How do you grip a surface that mixes charged and amide side chains, which are comfortable in water, with alanines that offer little area to bury? That is the problem at this site on the bacterial divalent-cation tolerance protein CutA, approached here with an 83-residue minibinder. Every structure and outcome below is computed, and none has been measured.

Target: MTDAIVVLCTCPDQTRADLLCEQLLNQRLAACINQLSGVTSVYRWQGKVERATEIQLIIKSRQPLFAELQACIQANHPYEVPELLALPVSAGLPAYLDWLNEETA

Starting binder: NRELTPAEMADQKIEAMEFYVDYLAEAVAEEGAGSEEAERAVRMFLHYRRLALDRLGEVEPGEARERRPIIDELERQVLEILQ

Predicted complex (target, then binder):
């Protein structure tokens, strides 16, 4: 059993994505972050469907760190209510999970 | 989604300071003021304090004046916990 989580968070642009990644990695709240550019977010807001181009962060971390990770994101994210969702990792390559633990110790 | 103003960005950093005041209180209660978790809480509190103060240097003077006492009170709370 692993306590690894994948956290989804979107950013409005590359500059904000880079800042968040730097803060998360420097604080050892994440081991690795994928930044996916070219993401179109489509969502309903106040009765209207809206579209935005964003950067998707896929953050590899551990469940015990989520409260601090949330504090870090909220302190540095430009949105009042950023997307921030944690998904549990049901299984992973043992060597990868060991590395993740070492980098978030 | 709505983007935060510079003053609201400062407020978010102050909220991170508040998070670490609570974190510190728990760490001191459970492990003592000299514990690794208590020392980490102080380091992180000071990190967000620096970020908050940097941001306050970039906002209107009146907005900075309103917020500085909040930061000072949080610092007083940290010192009280560490007694």
């Amino acid at each position: 059993m692993t306590d690894a989580i994948v956290v989804l968070c979107t950013c409005p642009d590359q500059t904000r994505a880079d800042l968040l990644c730097e803060q998360l990695l420097n604080q050892r709240l994440a081991a690795c972050i994928n930044q996916l550019s070219g993401v179109t977010s489509v969502y309903r807001w106040q009765g209207k469907v809206e579209r935005a181009t964003e950067i998707q962060l896929i953050i590899k971390s551990r469940q015990p760190l989520f409260a601090e990770l949330q504090a870090c994101i909220q302190a540095n994210h430009p949105y009042e209510v950023p997307e921030l969702l944690a998904l549990p990792v049901s299984a992973g390559l043992p060597a990868y999970l060991d590395w993740l633990n070492e980098e978030t110790a | 989604n709505r983007e935060l103003t510079p003053a609201e960005m400062a407020d978010q950093k102050i909220e991170a300071m508040e998070f670490y005041v609570d974190y510190l209180a728990e760490a001191v209660a459970e492990e003592g003021a000299g514990s690794e978790e208590a020392e980490r809480a102080v380091r992180m509190f000071l990190h967000y304090r620096r970020l908050a103060l940097d941001r306050l240097g970039e906002v209107e003077p009146g907005e900075a004046r309103e917020r500085r006492p909040i930061i000072d009170e949080l610092e007083r709370q940290v010192l009280e916990i560490l007694q």

Each design mutates the best binder so far, the incumbent, and its mutations carry forward only if it takes over.

First, binder Glu3, which forms a salt bridge with target Arg16 and rests against Tyr79, goes to Val. Here is the call: predicted binding is down. Valine keeps the Tyr79 contact but has no charge, so the lost salt bridge is the likely cost.

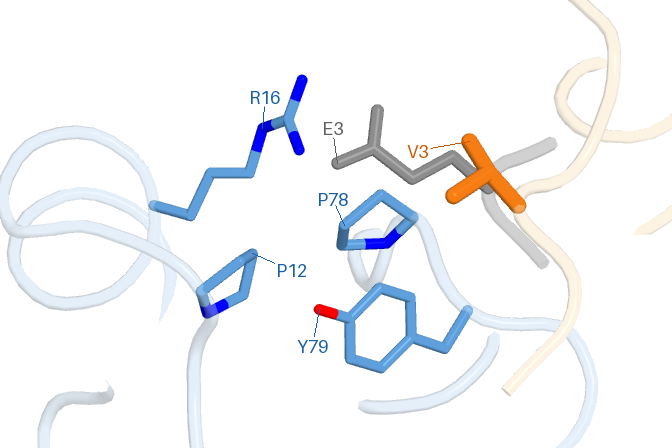
Glu3 to Val, with the old side chain gray, the new one orange, and target Pro12, Arg16, Pro78 and Tyr79 blue. In every panel, a dashed line is a polar contact in that particular model; the text follows the consensus of the predictions, so the two can differ.

Next come Arg2 to Tyr and Met9 to Tyr. Binder Arg2 holds target Glu80 through a salt bridge and a backbone hydrogen bond, while Met9 lies against target Asn76 and His77. The takeaway: predicted binding deteriorates sharply. The binder cannot be placed reliably, leaving no contacts to interpret and no way to divide the blame.

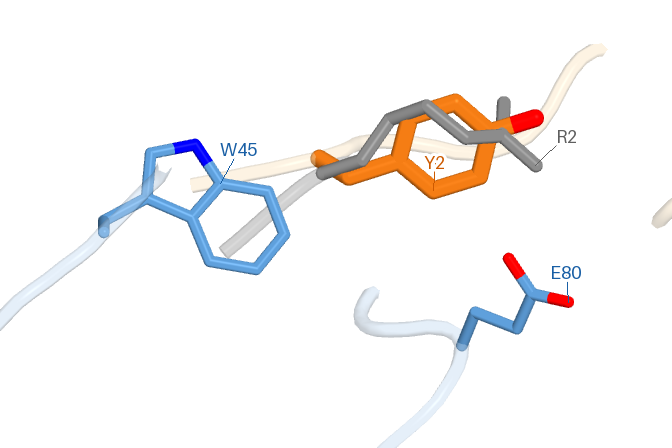
Arg2 to Tyr, with target Trp45 and Glu80.

Gln12 to Tyr is paired with Arg40 to Asn. The glutamine touches target Ala75, and the arginine forms a salt bridge with target Glu68. Per the model, binding moves steeply downward. The tyrosine sits against target Gln74, and the asparagine hardly reaches Glu68. Either the lost charge pair or the added bulk could be responsible.

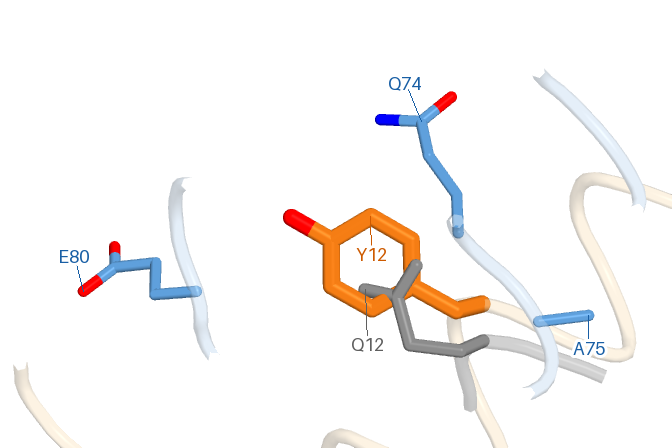
Gln12 to Tyr, with target Gln74, Ala75 and Glu80.

Now take Gln12 to Met with Met44 to Arg, replacing residues that touch target Ala75 and Gln27, respectively. The call: predicted binding is up, and this becomes the incumbent. Binder Met12 covers both Gln74 and Ala75 on the target, while Arg44 keeps the Gln27 contact and adds a hydrogen bond to its backbone. Both are plausible gains, but neither is tested alone.

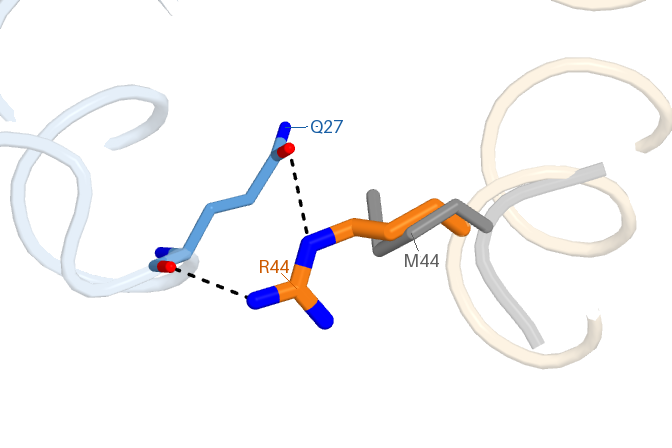
Met44 to Arg, with target Gln27.

Arg2 to Trp and Tyr23 to His change the binder's partner for target Glu80 and a ring lying against target Glu68. The takeaway is that modelled binding deteriorates badly. Tryptophan keeps the backbone bond and contacts target Trp45 and Val81, but gives up the salt bridge. Histidine only grazes Glu68. Binder Glu37 also ends up near the like-charged Glu68, and binder Met9 loses its contacts. The new packing apparently cannot cover these costs.

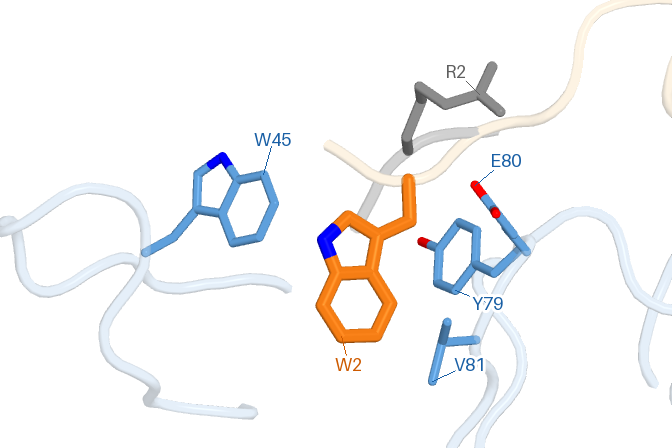
Arg2 to Trp, with target Trp45, Tyr79, Glu80 and Val81.

On the binder's second helix, His47 goes to Gln and Tyr48 to His. His47 hydrogen-bonds to target Gln23, while Tyr48 bonds to target Gln27 and leans on Ala75. Relative to the incumbent, predicted binding moves far downward. No trustworthy placement emerges, so contacts cannot explain it. Both replacements can hydrogen-bond, which suggests that reach and shape also matter.

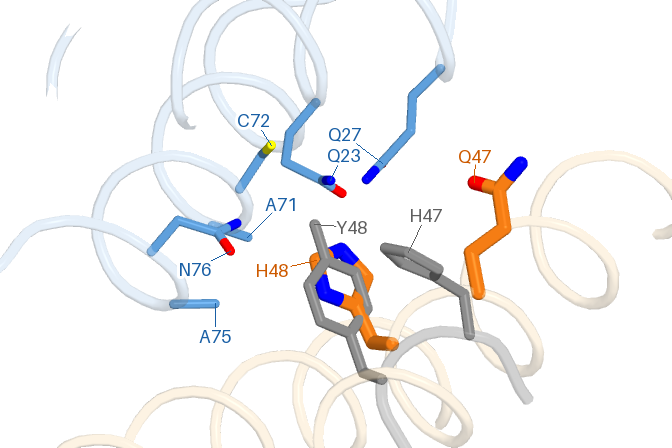
Tyr48 to His and His47 to Gln, with target residues including Gln23, Gln27 and Ala75.

Phe19 to His alters a binder ring that lies across target Ala67, Glu68 and Ala71. Here the call is that predicted binding is down. Histidine hydrogen-bonds to Glu68 but leaves both alanines, whose methyl groups probably prefer a nonpolar neighbor. Binder Arg40 also loses its salt bridge, and Arg44 its packing against target Gln27.

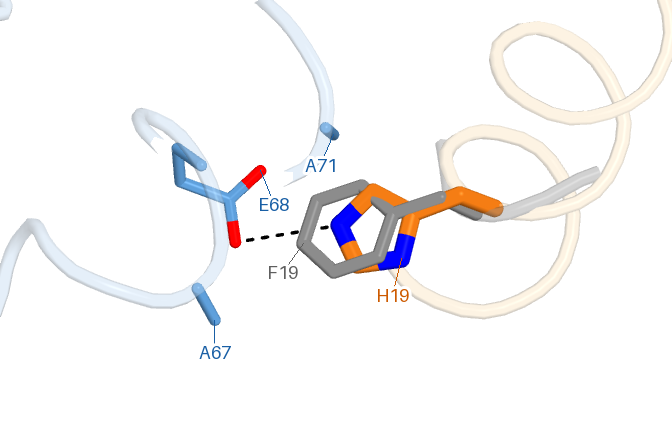
Phe19 to His, with target Ala67, Glu68 and Ala71.

Tyr23 to Arg comes with Arg55 to Met. The tyrosine rests on target Glu68, and Arg55 has no consistent target contact. The takeaway: predicted binding improves, and both mutations join the incumbent. Binder Arg23 keeps the packing and adds a salt bridge to Glu68, while Met55 makes no lasting contact. The charge pair is the natural explanation, though it is not isolated.

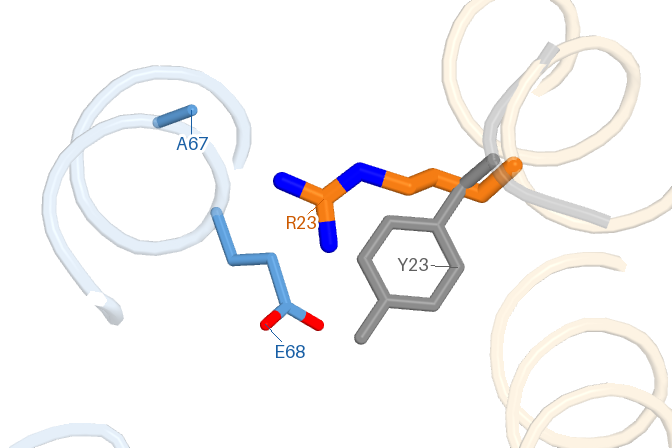
Tyr23 to Arg, with target Ala67 and Glu68.

At the binder's tip, Asn1 goes to Glu and Arg2 to Thr. Asn1 touches target Tyr79 and bonds to the Val81 backbone, and Arg2 has its double hold on target Glu80. Per the model, binding moves sharply downward. The glutamate keeps Tyr79 but approaches target Glu54, and threonine makes only glancing contacts. Repulsion and the lost bonds may both contribute.

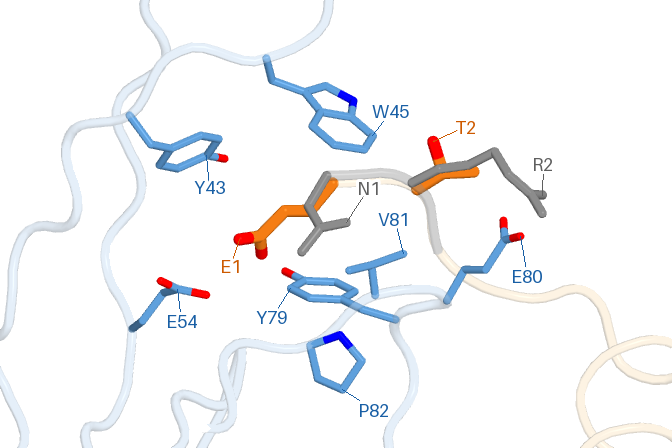
Asn1 to Glu and Arg2 to Thr, with target residues including Glu54, Tyr79, Glu80 and Val81.

The next design combines Met12 to Phe and Arg40 to Gly. In this incumbent, the methionine touches target Gln74 and the arginine has no stable target partner. The call: predicted binding is far down. Phenylalanine still touches Gln74, and binder Arg44 gains a hydrogen bond to target Gln27, so the contacts don't explain the drop. Glycine may destabilize the helix, or the ring may fit poorly.

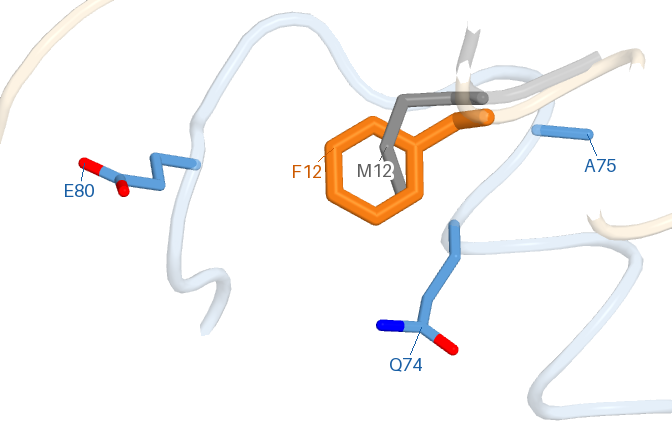
Met12 to Phe, with target Gln74, Ala75 and Glu80.

Leu51 to Thr changes a binder residue that just brushes target Gln23 and Asn76. The takeaway: predicted binding holds about steady, and the incumbent stays. Threonine makes no persistent contact, and there was probably little to lose.

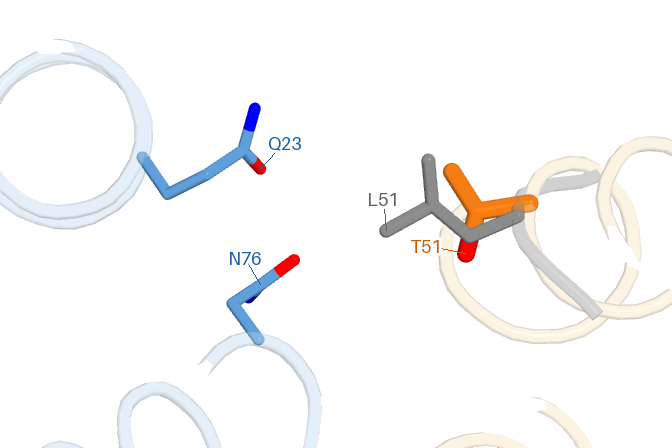
Leu51 to Thr, with target Gln23 and Asn76.

Met12 to Arg, on its own, replaces the binder side chain lying against target Gln74. Per the model, binding moves upward, giving a new incumbent. Arginine rests on target Ala75 and hydrogen-bonds to the Glu80 backbone. Elsewhere, binder Glu3 regains its bridge to target Arg16, while binder Tyr20 loses a hydrogen bond to target Glu68. A long, flexible chain tipped with donors seems to suit this spot, packing on the helix while reaching the loop.

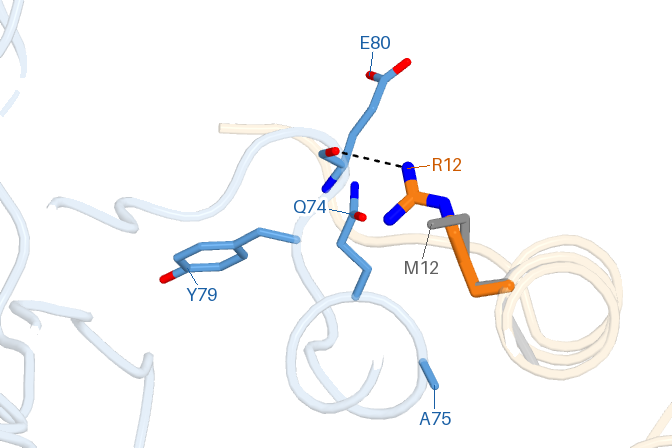
Met12 to Arg, with target Gln74, Ala75, Tyr79 and Glu80.

Arg2 to Phe and Glu3 to Arg change the salt-bridge partners of target Glu80 and Arg16. Here is the call: predicted binding is down. Phenylalanine keeps the backbone bond and meets target Trp45, and the new arginine lies against target Pro12 and Tyr79. Packing appears not to make up for the two charge pairs.

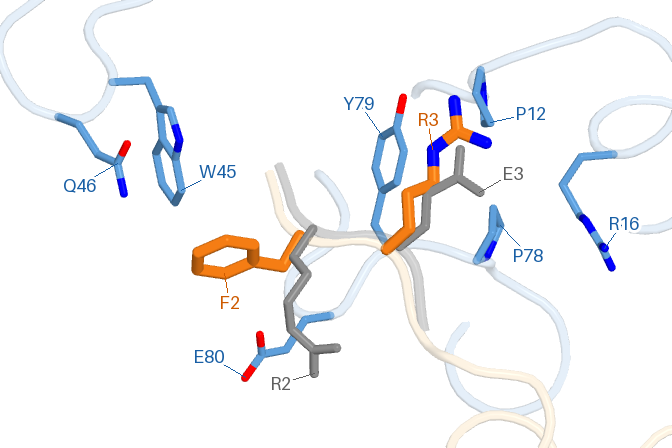
Arg2 to Phe and Glu3 to Arg, with target residues including Pro12, Arg16, Trp45, Tyr79 and Glu80.

In the binder's first helix, Arg12 and Phe19 both go to Pro. The arginine spans target Ala75 and Glu80, and the ring covers target Ala67, Glu68 and Ala71. The takeaway: predicted binding deteriorates severely, with no dependable bound arrangement. Proline lacks the backbone NH that a helix uses, so the fold probably suffers along with the contacts.

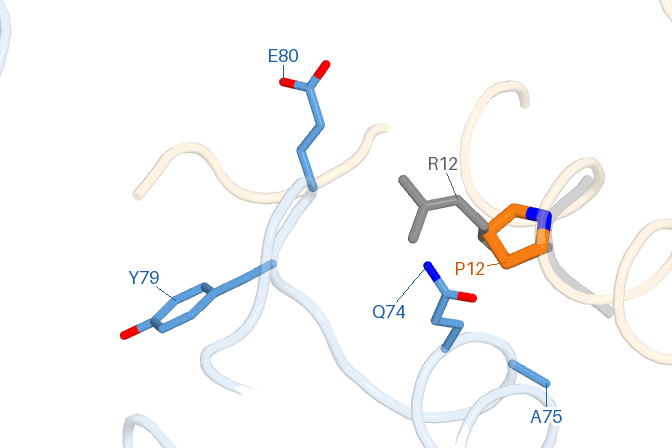
Arg12 to Pro, with target Gln74, Ala75, Tyr79 and Glu80.

Lys13 to Asp and His47 to Thr replace hydrogen-bond partners of the target's Ala75 backbone and Gln23, respectively. Against the incumbent, modelled binding moves far downward. Both new residues only skim the target, presumably because they are too short, and aspartate cannot donate lysine's hydrogen bond. Binder Glu3 also loses its salt bridge, and binder Arg12 its Ala75 contact.

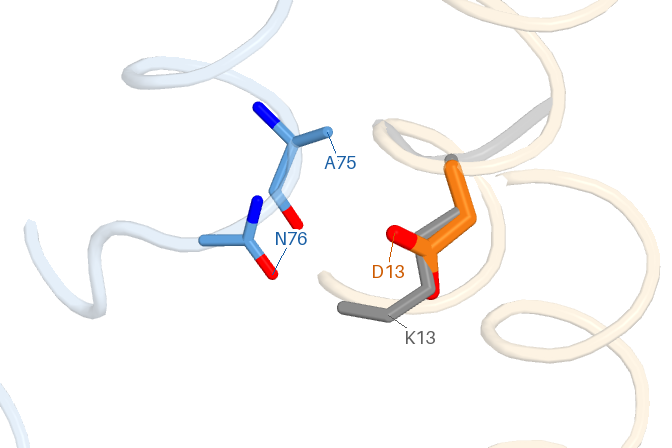
Lys13 to Asp, with target Ala75 and Asn76.

Tyr48 to Val swaps a binder ring that touches target Gln27 and Ala75 and hydrogen-bonds to the former. The call: predicted binding is down. Valine scarcely reaches Ala75, and binder Arg12 and Tyr20 lose packing too. It likely lacks both the length and the polar tip for this position.

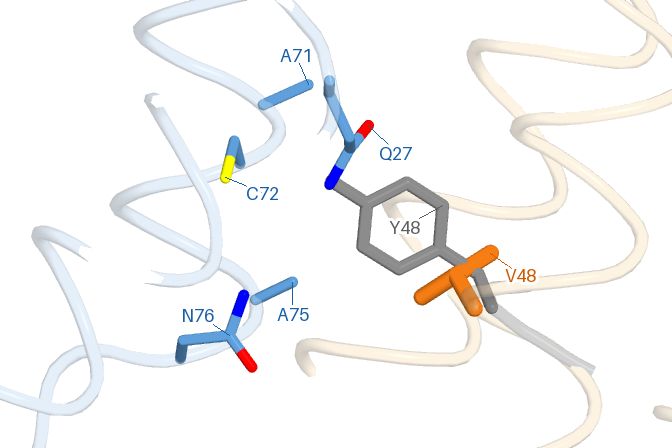
Tyr48 to Val, with target Gln27, Ala71, Cys72, Ala75 and Asn76.

Arg2 to Met and Tyr20 to Gln alter the residues that pair with target Glu80 and rest on target Glu68. The takeaway: predicted binding deteriorates greatly. Methionine keeps the backbone bond and touches target Trp45, while glutamine hydrogen-bonds to Glu68. Binder Arg44 gains contacts, but Asn1 loses its bond to target Val81. The missing salt bridge is again a suspect, as is the missing ring.

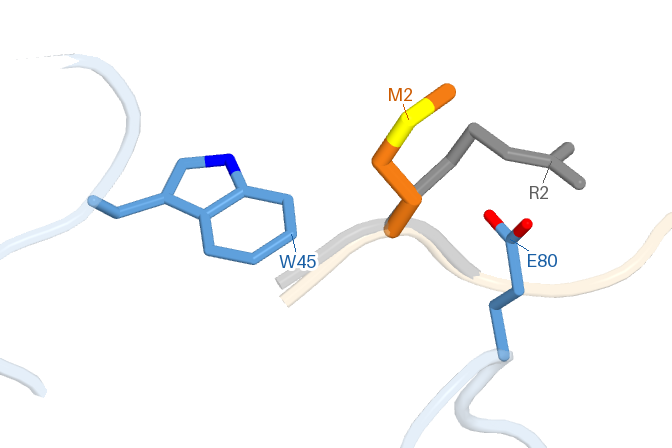
Arg2 to Met, with target Trp45 and Glu80.

Tyr48 to Ile revisits the binder ring spanning target Gln27 and Ala75. Per the model, binding moves downward. Isoleucine keeps Ala75 but not Gln27. Binder Arg44 picks up target Leu29, and binder Tyr20 leaves target Glu68. As with valine, hydrocarbon alone seems unable to replace tyrosine.

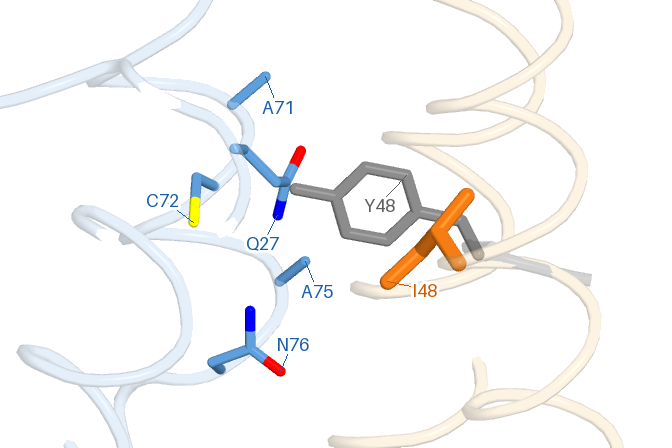
Tyr48 to Ile, with target Gln27, Ala71, Cys72, Ala75 and Asn76.

The best design overall carries Gln12 to Arg (by way of Met), Tyr23 to Arg, Met44 to Arg and Arg55 to Met. It is predicted to bind far better than the start, with a confidently modelled interface.

Final binder: NRELTPAEMADRKIEAMEFYVDRLAEAVAEEGAGSEEAERAVRRFLHYRRLALDMLGEVEPGEARERRPIIDELERQVLEILQ

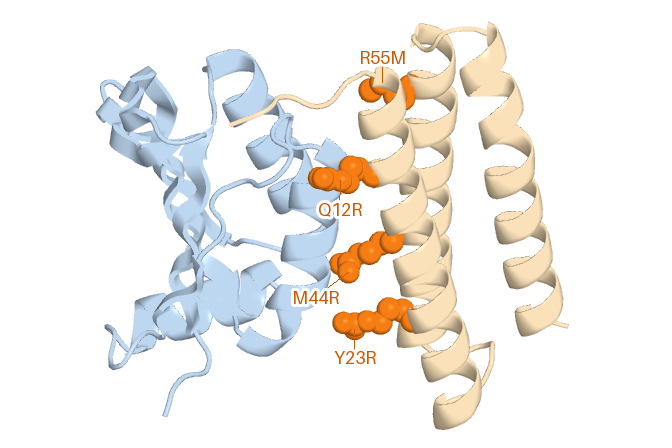
The final complex, with the target pale blue, the binder pale orange and side chains that differ from the start as orange spheres.

So what does CutA want? The predictions favor a binder whose opening loop pairs backbone to backbone with target Pro78 and Glu80, through Leu4 and Arg2. They also favor matched charges there: Arg2 for target Glu80 and Glu3 for target Arg16. Every design that replaces Arg2 fares worse, although each carries a second mutation.

On the binder's helices, they favor a nonpolar ring at 19 over the target's alanines, and tyrosine at 48 spanning target Gln27 and Ala75. Long donors at 12, 13 and 44 reach the target's backbone, and His47 bonds to target Gln23, though among these only position 12 is tested alone. Binder Arg23 arrives with a predicted gain, but its bridge to target Glu68 does not persist in the final model, where binder Phe19 and Tyr20 cover that residue.

The predictions argue against trading salt bridges for packing, shortening the side chains that reach polar partners, bringing acids near the target's glutamates, and putting proline or perhaps glycine inside the helices.